A binder for this site on pyridoxamine 5'-phosphate oxidase from Actinomycetes has to grip a surface made mostly of β-strands, bordered by loops and a short stretch of helix. Small nonpolar side chains lie among threonine hydroxyls, backbone polar groups and a few charges. The chemical problem is to cover the nonpolar patches while supplying partners for the polar groups that lose their water.

Target sequence: MSVVVDLAEIADRLREFDRGYLLTAKDGLVKAVSVRASAEDGTLLVPAPGRGSLRNVGVNPAVTLLFPPTESRGMTLLVDGTAVAEGDDVRVTPTGAVLHKAVA

Starting nanobody (VHH): EVQLVESGGGLVKPGGSLRLSCAASGFTFSNPNMFWFRQAPGKEREFVSAIYWSGKTYYADSVKGRFTISRDNAKNSLYLQMNSLRAEDTAVYYCVTVITYNGQQPQYWGQGTLVTVSS

The predicted pose of the binder on its target:
Amino acid sequence: MSVVVDLAEIADRLREFDRGYLLTAKDGLVKAVSVRASAEDGTLLVPAPGRGSLRNVGVNPAVTLLFPPTESRGMTLLVDGTAVAEGDDVRVTPTGAVLHKAVA
Amino acid sequence: EVQLVESGGGLVKPGGSLRLSCAASGFTFSNPNMFWFRQAPGKEREFVSAIYWSGKTYYADSVKGRFTISRDNAKNSLYLQMNSLRAEDTAVYYCVTVITYNGQQPQYWGQGTLVTVSS
């Protein structure tokens, strides 16, 4: 079950979460890295996700940020977006977001 | 249907300039972030520049100060002004966007336009 999150609400929703994962992809292979993200002027800044993630973003702009629930019965925040490298960091501009309830 | 068509590529001497254009159609409207990527012969494609819906722009270090990305939302067009061109800028240049549709994020790539920088 998924509930759509308005793009304007992502920053407020993100305050309910702690660490997440940056998912990047190259050649059909997904890389997931544990990260923190902060909201900035309609974007999400991901500090220093590592060279593998930076390499993937350099060839494939589509990314997802996944934030697991902070409580046992909570929902996962999934933010899809496009990314660019900023030095060693990644900046994600959201294109869609949902709250996802775990399936059985 | 989303379509991206690049134009403006050609042969230019080192130090010269070219302006690439990308005509975009088929979007609905949170006007997406748009990108230029390039691929030189025998190499992986690489990020060149992005312009975000907000107007914020980004550049690969190798092109900063020489290339300028812009967009004209009334014409649904994306541009790349390339100045001070170097031999290493030789590549096929692609206009790219990623659009959220029906819970998915399909990527759309144009056919590319060839830029050759040679004496």
């Amino acid at each position: 079950m998924s509930v759509v999150v308005d793009l304007a609400e992502i920053a407020d929703r993100l305050r309910e979460f702690d660490r997440g994962y940056l998912l990047t992809a190259k050649d059909g292979l997904v890389k997931a890295v544990s990260v923190r993200a902060s909201a900035e002027d309609g974007t999400l800044l991901v500090p220093a996700p590592g060279r593998g993630s930076l390499r993937n973003v350099g060839v494939n702009p589509a990314v997802t940020l996944l934030f697991p629930p902070t409580e046992s019965r909570g929902m996962t925040l999934l933010v899809d977006g496009t990314a660019v490298a900023e030095g060693d960091d990644v900046r994600v501009t959201p294109t869609g977001a949902v709250l996802h309830k775990a399936v059985a | 249907e989303v379509q991206l068509v690049e134009s403006g590529g050609g042969l230019v001497k080192p130090g010269g300039s070219l302006r690439l254009s990308c005509a975009a159609s088929g979007f609905t409207f949170s006007n997406p972030n748009m990108f230029w990527f390039r691929q030189a012969p025998g190499k992986e494609r690489e990020f060149v520049s992005a312009i975000y819906w907000s107007g914020k722009t980004y550049y690969a270090d190798s092109v900063k100060g020489r290339f300028t990305i812009s967009r004209d939302n009334a014409k649904n067009s994306l541009y790349l002004q390339m100045n001070s061109l170097r031999a290493e800028d030789t590549a096929v240049y692609y206009c790219v966007t990623v659009i959220t549709y029906n819970g998915q994020q399909p990527q759309y790539w144009g056919q590319g336009t060839l830029v050759t920088v040679s004496s």

Residues are numbered sequentially along each chain, not by an antibody scheme. All structures and changes in binding are computed predictions, unconfirmed by measurement. Each variant is compared with its parent, the best design up to that point.

## Glutamine 105 to tyrosine

If glutamine 105 to tyrosine is engineered into CDR3, the target is predicted to find the binder a far looser partner. In the parent, Gln105 hydrogen-bonds to the backbone of target Val63 and Gly81 and to Thr95, and rests against Asp80. The variant cannot be placed reliably on the target. Probably the bulky ring cannot reproduce the amide's bonds.

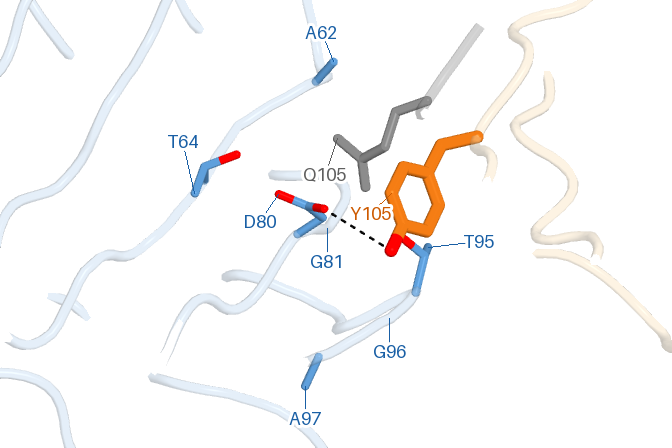
Glutamine 105 to tyrosine, with the old side chain gray, the new one orange, and target residues including Asp80, Gly81 and Thr95 blue. Throughout, dashed lines are the polar contacts of just the one model drawn; the text counts only contacts that most of the models share.

## Alanine 50 to aspartate

Benchmarked against the parent, the alanine 50 to aspartate variant ranks far lower for predicted binding. This CDR2 alanine only grazes target Val84, and no dependable binding geometry emerges with aspartate. A likely cost is stripping water from a carboxylate beside a nonpolar side chain.

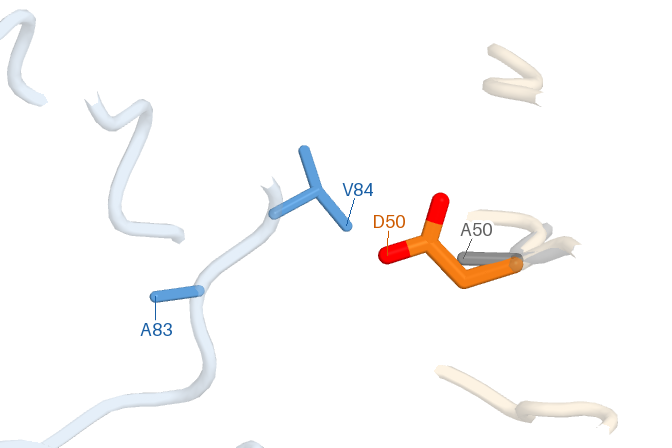
Alanine 50 to aspartate, overlaid on the parent's pose, with target Ala83 and Val84.

## Tyrosine 58 to glutamine

The predicted effect of tyrosine 58 to glutamine, in CDR2, is unfavorable for binding. The tyrosine lies against target Val84, Glu86 and Arg91 and hydrogen-bonds to Glu86. The variant's placement is uncertain, but glutamine, though able to hydrogen-bond, presumably lacks the breadth to cover this patch.

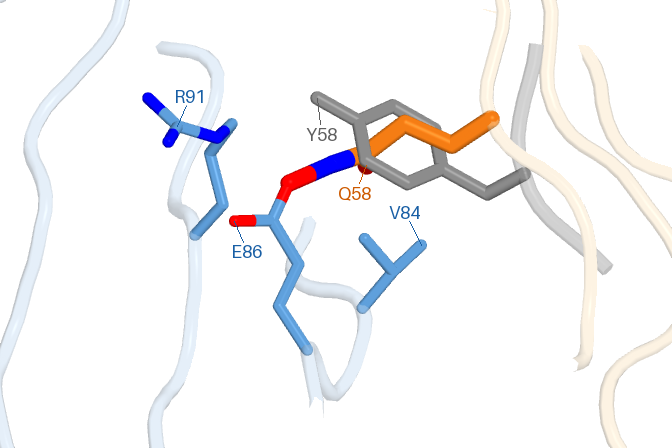
Tyrosine 58 to glutamine, with target Val84, Glu86 and Arg91.

## Glutamine 105 to lysine

The binder is modified by changing glutamine 105 to lysine, and its computed affinity falls. No trustworthy complex is obtained, so there is no evidence of a salt bridge to nearby target Asp80. Lysine can donate hydrogen bonds but cannot accept them, which may make it a poor substitute for the amide.

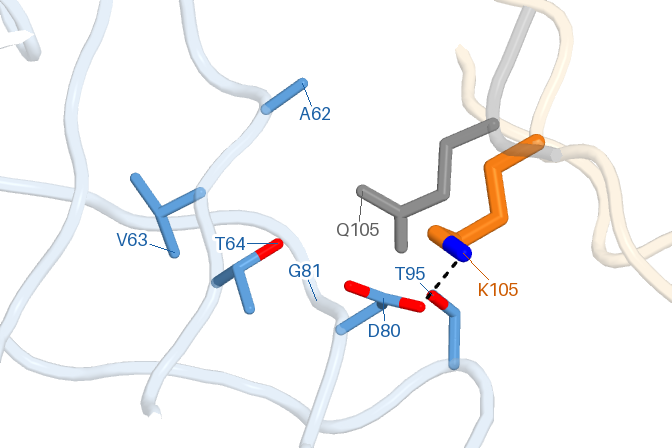
Glutamine 105 to lysine, with target Val63, Asp80, Gly81 and Thr95.

## Glutamine 105 to phenylalanine

If glutamine 105 to phenylalanine is applied, binding is expected to go down sharply. The modelled complex is too uncertain to read, but a phenyl ring has no polar group to take over the bonds to target Val63, Gly81 and Thr95.

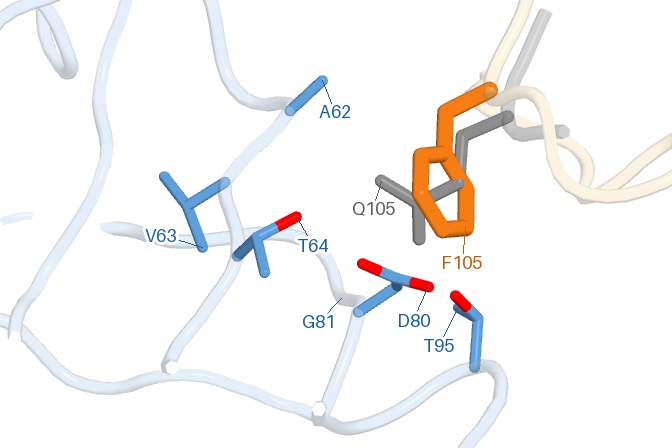
Glutamine 105 to phenylalanine, with target Val63, Asp80, Gly81 and Thr95.

## Asparagine 33 to arginine

Following the change of asparagine 33 to arginine in CDR1, the complex shows severely impaired predicted binding. The asparagine hydrogen-bonds to target Thr82, whereas the variant finds no convincing fit. Arginine may simply be too long for a gap that a short amide spans.

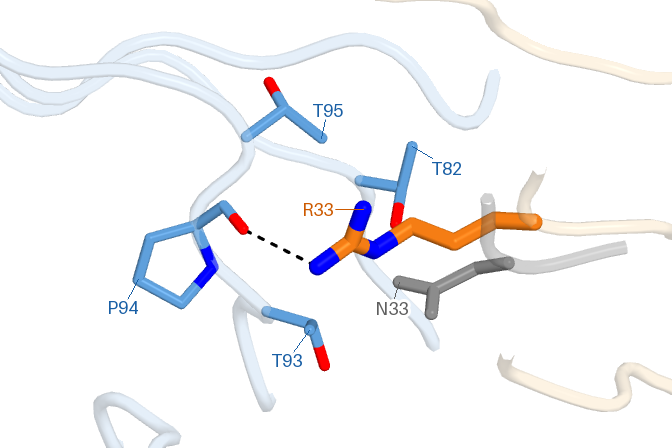
Asparagine 33 to arginine, with target Thr82, Thr93, Pro94 and Thr95.

## Threonine 100 to serine

With threonine 100 to serine engineered into CDR3, the target is predicted to find an essentially unchanged partner. Threonine touches target Thr95 and hydrogen-bonds to it, while serine keeps the contact without the bond. That bond seems to add little in this parent, and Thr100 stays.

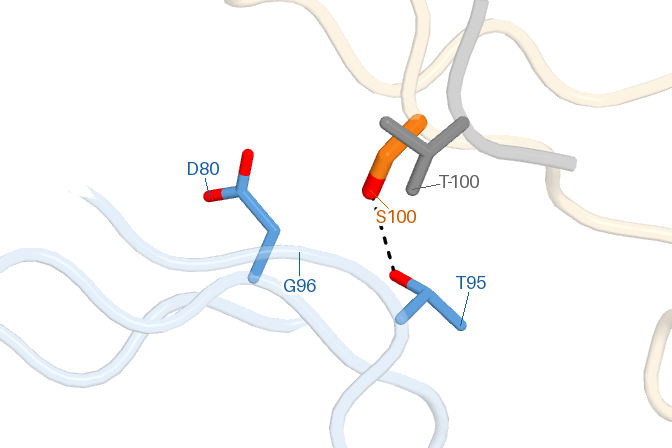
Threonine 100 to serine, with target Asp80, Thr95 and Gly96.

## Glutamine 105 to isoleucine

Set against the parent, the glutamine 105 to isoleucine variant ranks lower for predicted binding. Its position on the target is unresolved. The branched hydrocarbon cannot hydrogen-bond to the target backbone as glutamine does, a plausible reason for the loss.

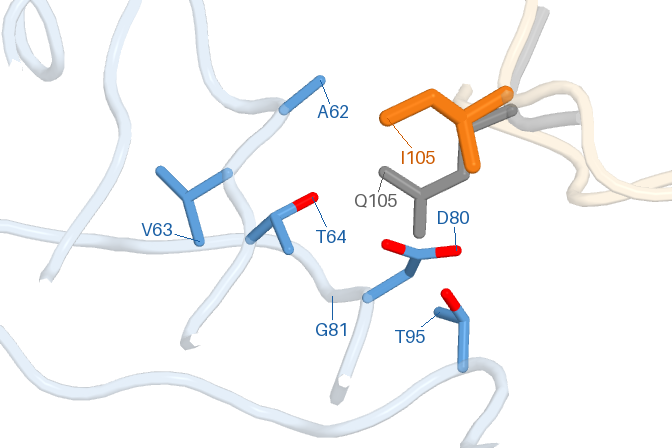
Glutamine 105 to isoleucine, with target Val63, Asp80, Gly81 and Thr95.

## Tyrosine 52 to glutamine

For tyrosine 52 to glutamine, in CDR2, the computed effect on binding is strongly favorable. Tyrosine merely leans on target Thr93, whereas glutamine hydrogen-bonds to it. A flexible amide apparently suits this threonine better than a large ring does. The Gln52 variant becomes the parent.

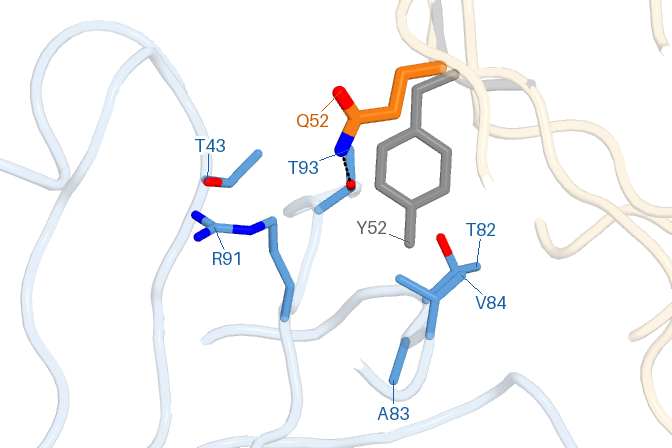
Tyrosine 52 to glutamine, with target Thr82, Val84, Arg91 and Thr93.

## Proline 32 to tyrosine

The binder is altered in CDR1 by changing proline 32 to tyrosine, and its predicted affinity holds about steady. Neither residue makes lasting contact with the target. Elsewhere, binder Lys56 gains a salt bridge to target Glu86, while binder Tyr58 loses contact with target Arg91. These shifts may offset each other, and Pro32 is retained.

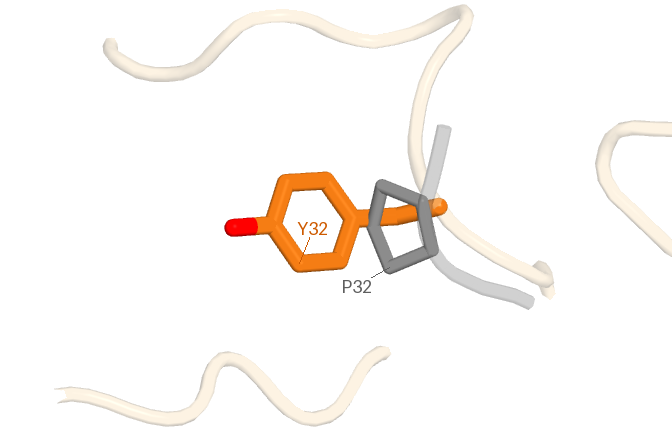
Proline 32 to tyrosine, with no target residue near enough to be drawn.

## Lysine 56 to glycine

If lysine 56 to glycine is applied in CDR2, binding is predicted to go down. The lysine sits near the like charge of target Arg91, and glycine makes no persistent contact, so relief of repulsion would suggest the opposite result. Lysine may offer a useful attraction to target Glu86, or glycine may loosen the loop.

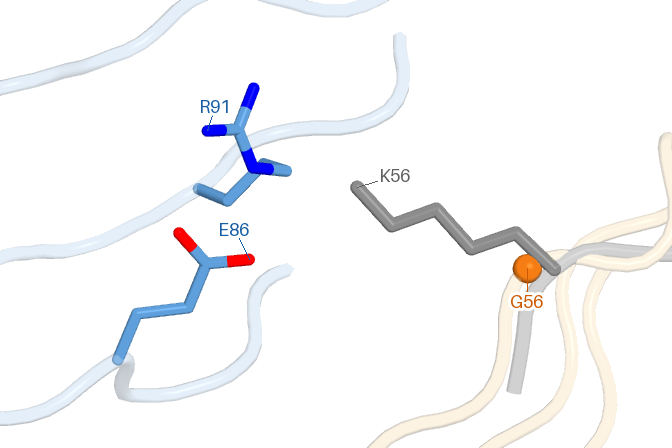
Lysine 56 to glycine, with target Glu86 and Arg91.

## Glutamine 105 to phenylalanine, with Gln52

Following glutamine 105 to phenylalanine in the Gln52 parent, the modelled complex shows greatly impaired binding. This time the ring can be placed, against target Asp80, Thr95 and Gly96. The backbone bonds to target Val63 and Gly81 disappear, and binder Thr100 loses both its hydrogen bond and its packing with target Thr95. The ring's contacts apparently cannot repay these losses.

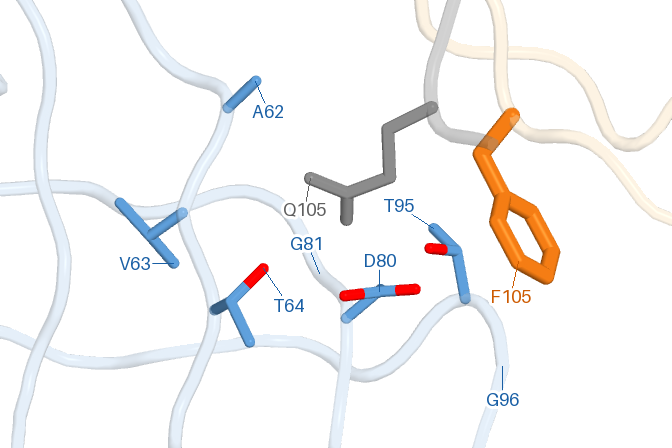
Glutamine 105 to phenylalanine, with target Val63, Asp80, Gly81, Thr95 and Gly96.

## Glutamine 105 to leucine

Engineering glutamine 105 to leucine is expected to give the target a looser partner. Leucine touches target Ala62 and Asp80 but gives up the backbone bonds to Val63 and Gly81. Because it is close to glutamine in size, the result suggests that polarity matters here as well as fit.

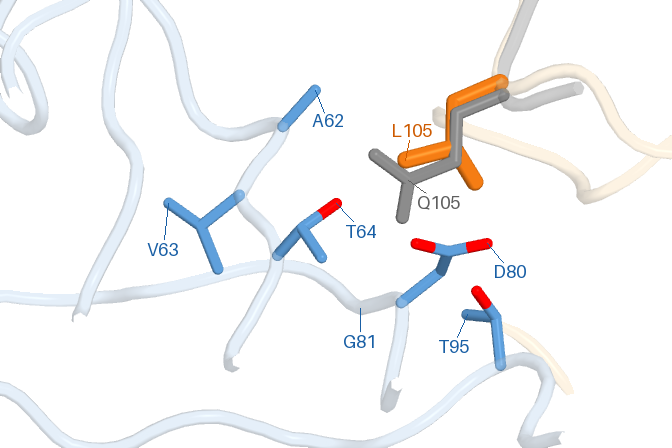
Glutamine 105 to leucine, with target Ala62, Val63, Asp80 and Gly81.

## Tyrosine 58 to leucine

Compared with the parent, the tyrosine 58 to leucine variant ranks far lower for computed binding. Leucine still reaches target Val84 but not Glu86 or Arg91, and binder Phe47 loses its packing against target Gly58. With both glutamine and leucine falling short, the reach and flat face of tyrosine seem important.

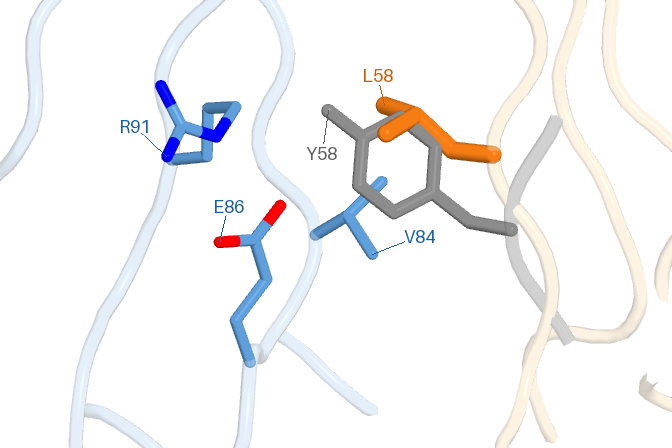
Tyrosine 58 to leucine, with target Val84, Glu86 and Arg91.

## Proline 106 to tyrosine

The effect of proline 106 to tyrosine, in CDR3, is predicted to be favorable for binding. Neither side chain engages the target consistently, so contacts do not explain the gain. Removing proline's backbone constraint might help the neighboring binder residues Gln105 and Gln107 settle. Tyr106 joins Gln52 in the parent.

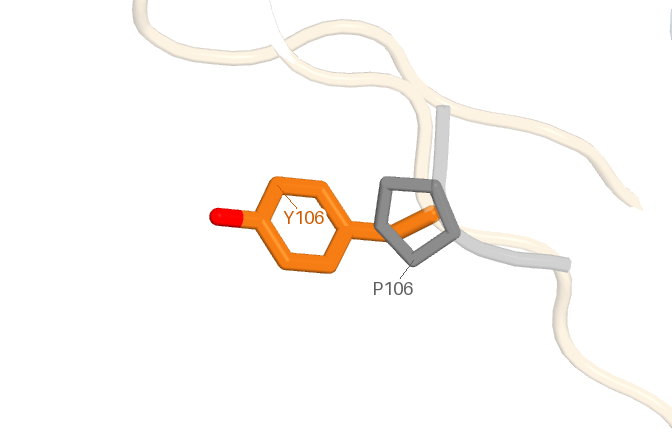
Proline 106 to tyrosine, with no target residue close enough to show.

## Glycine 103 to alanine

The binder is modified in CDR3 through glycine 103 to alanine, and its predicted affinity rises. Glycine brushes target Asp80, and alanine lightly touches target Val98 as well. Binder Thr100 gains a hydrogen bond to the backbone of target Thr95, and binder Gln105 bonds to Thr95 while releasing the backbone of target Val63. Binder Val98 loses contact with target Ala62. The added methyl may restrict the loop to a shape that favors the Thr95 contacts. Ala103 is kept.

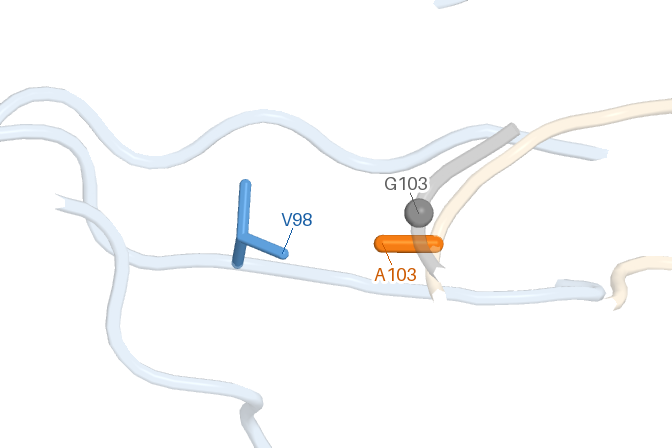
Glycine 103 to alanine, with target Val98.

## What the target wants

The best design combines tyrosine 52 to glutamine, proline 106 to tyrosine and glycine 103 to alanine. It ranks far above the start for predicted binding, and its interface is modelled with confidence.

Final sequence: EVQLVESGGGLVKPGGSLRLSCAASGFTFSNPNMFWFRQAPGKEREFVSAIQWSGKTYYADSVKGRFTISRDNAKNSLYLQMNSLRAEDTAVYYCVTVITYNAQQYQYWGQGTLVTVSS

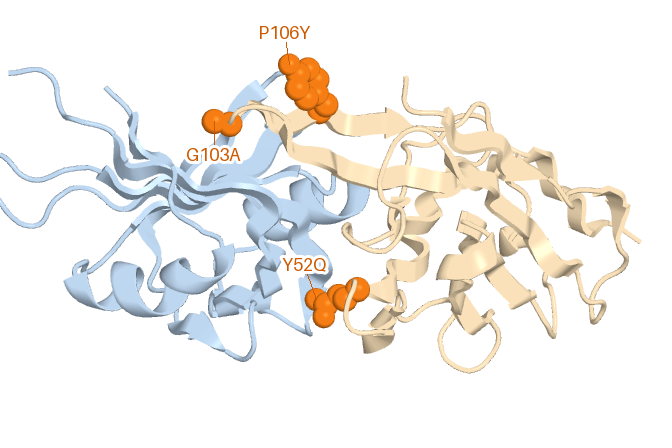
The whole final complex, with the target pale blue, the binder pale orange, and side chains that differ from the start as orange spheres.

Along the target's threonine-rich strands, the predictions favor neutral polar side chains. Binder Asn33 bonds to target Thr82 and Thr93, binder Gln52 to Thr93, and binder Gln105 to Thr95 and the Gly81 backbone. Binder Thr100 also bonds to target Thr95, although serine does about as well in the starting design. Over target Val84 and Glu86, the preference is for tyrosine at binder position 58, with Lys56 alongside forming a salt bridge to Glu86. Within CDR3, Ala103 and Tyr106 are favored, possibly for their effect on loop shape.

Other contacts in the model are untested by replacement. Binder Phe35, Phe37 and Phe47 together cover target Gly58, Val59, Pro61, Thr82 and Val84. Binder Val98 rests on target Thr82, binder Glu44 pairs with target Lys26, and binder Gln107 bonds to target Asn60.

On the binder, the predictions argue against aliphatic, positively charged and especially aromatic replacements at position 105. They also disfavor arginine at 33, aspartate at 50, tyrosine at 52, glycine at 56, and exchanging the ring at 58 for glutamine or leucine.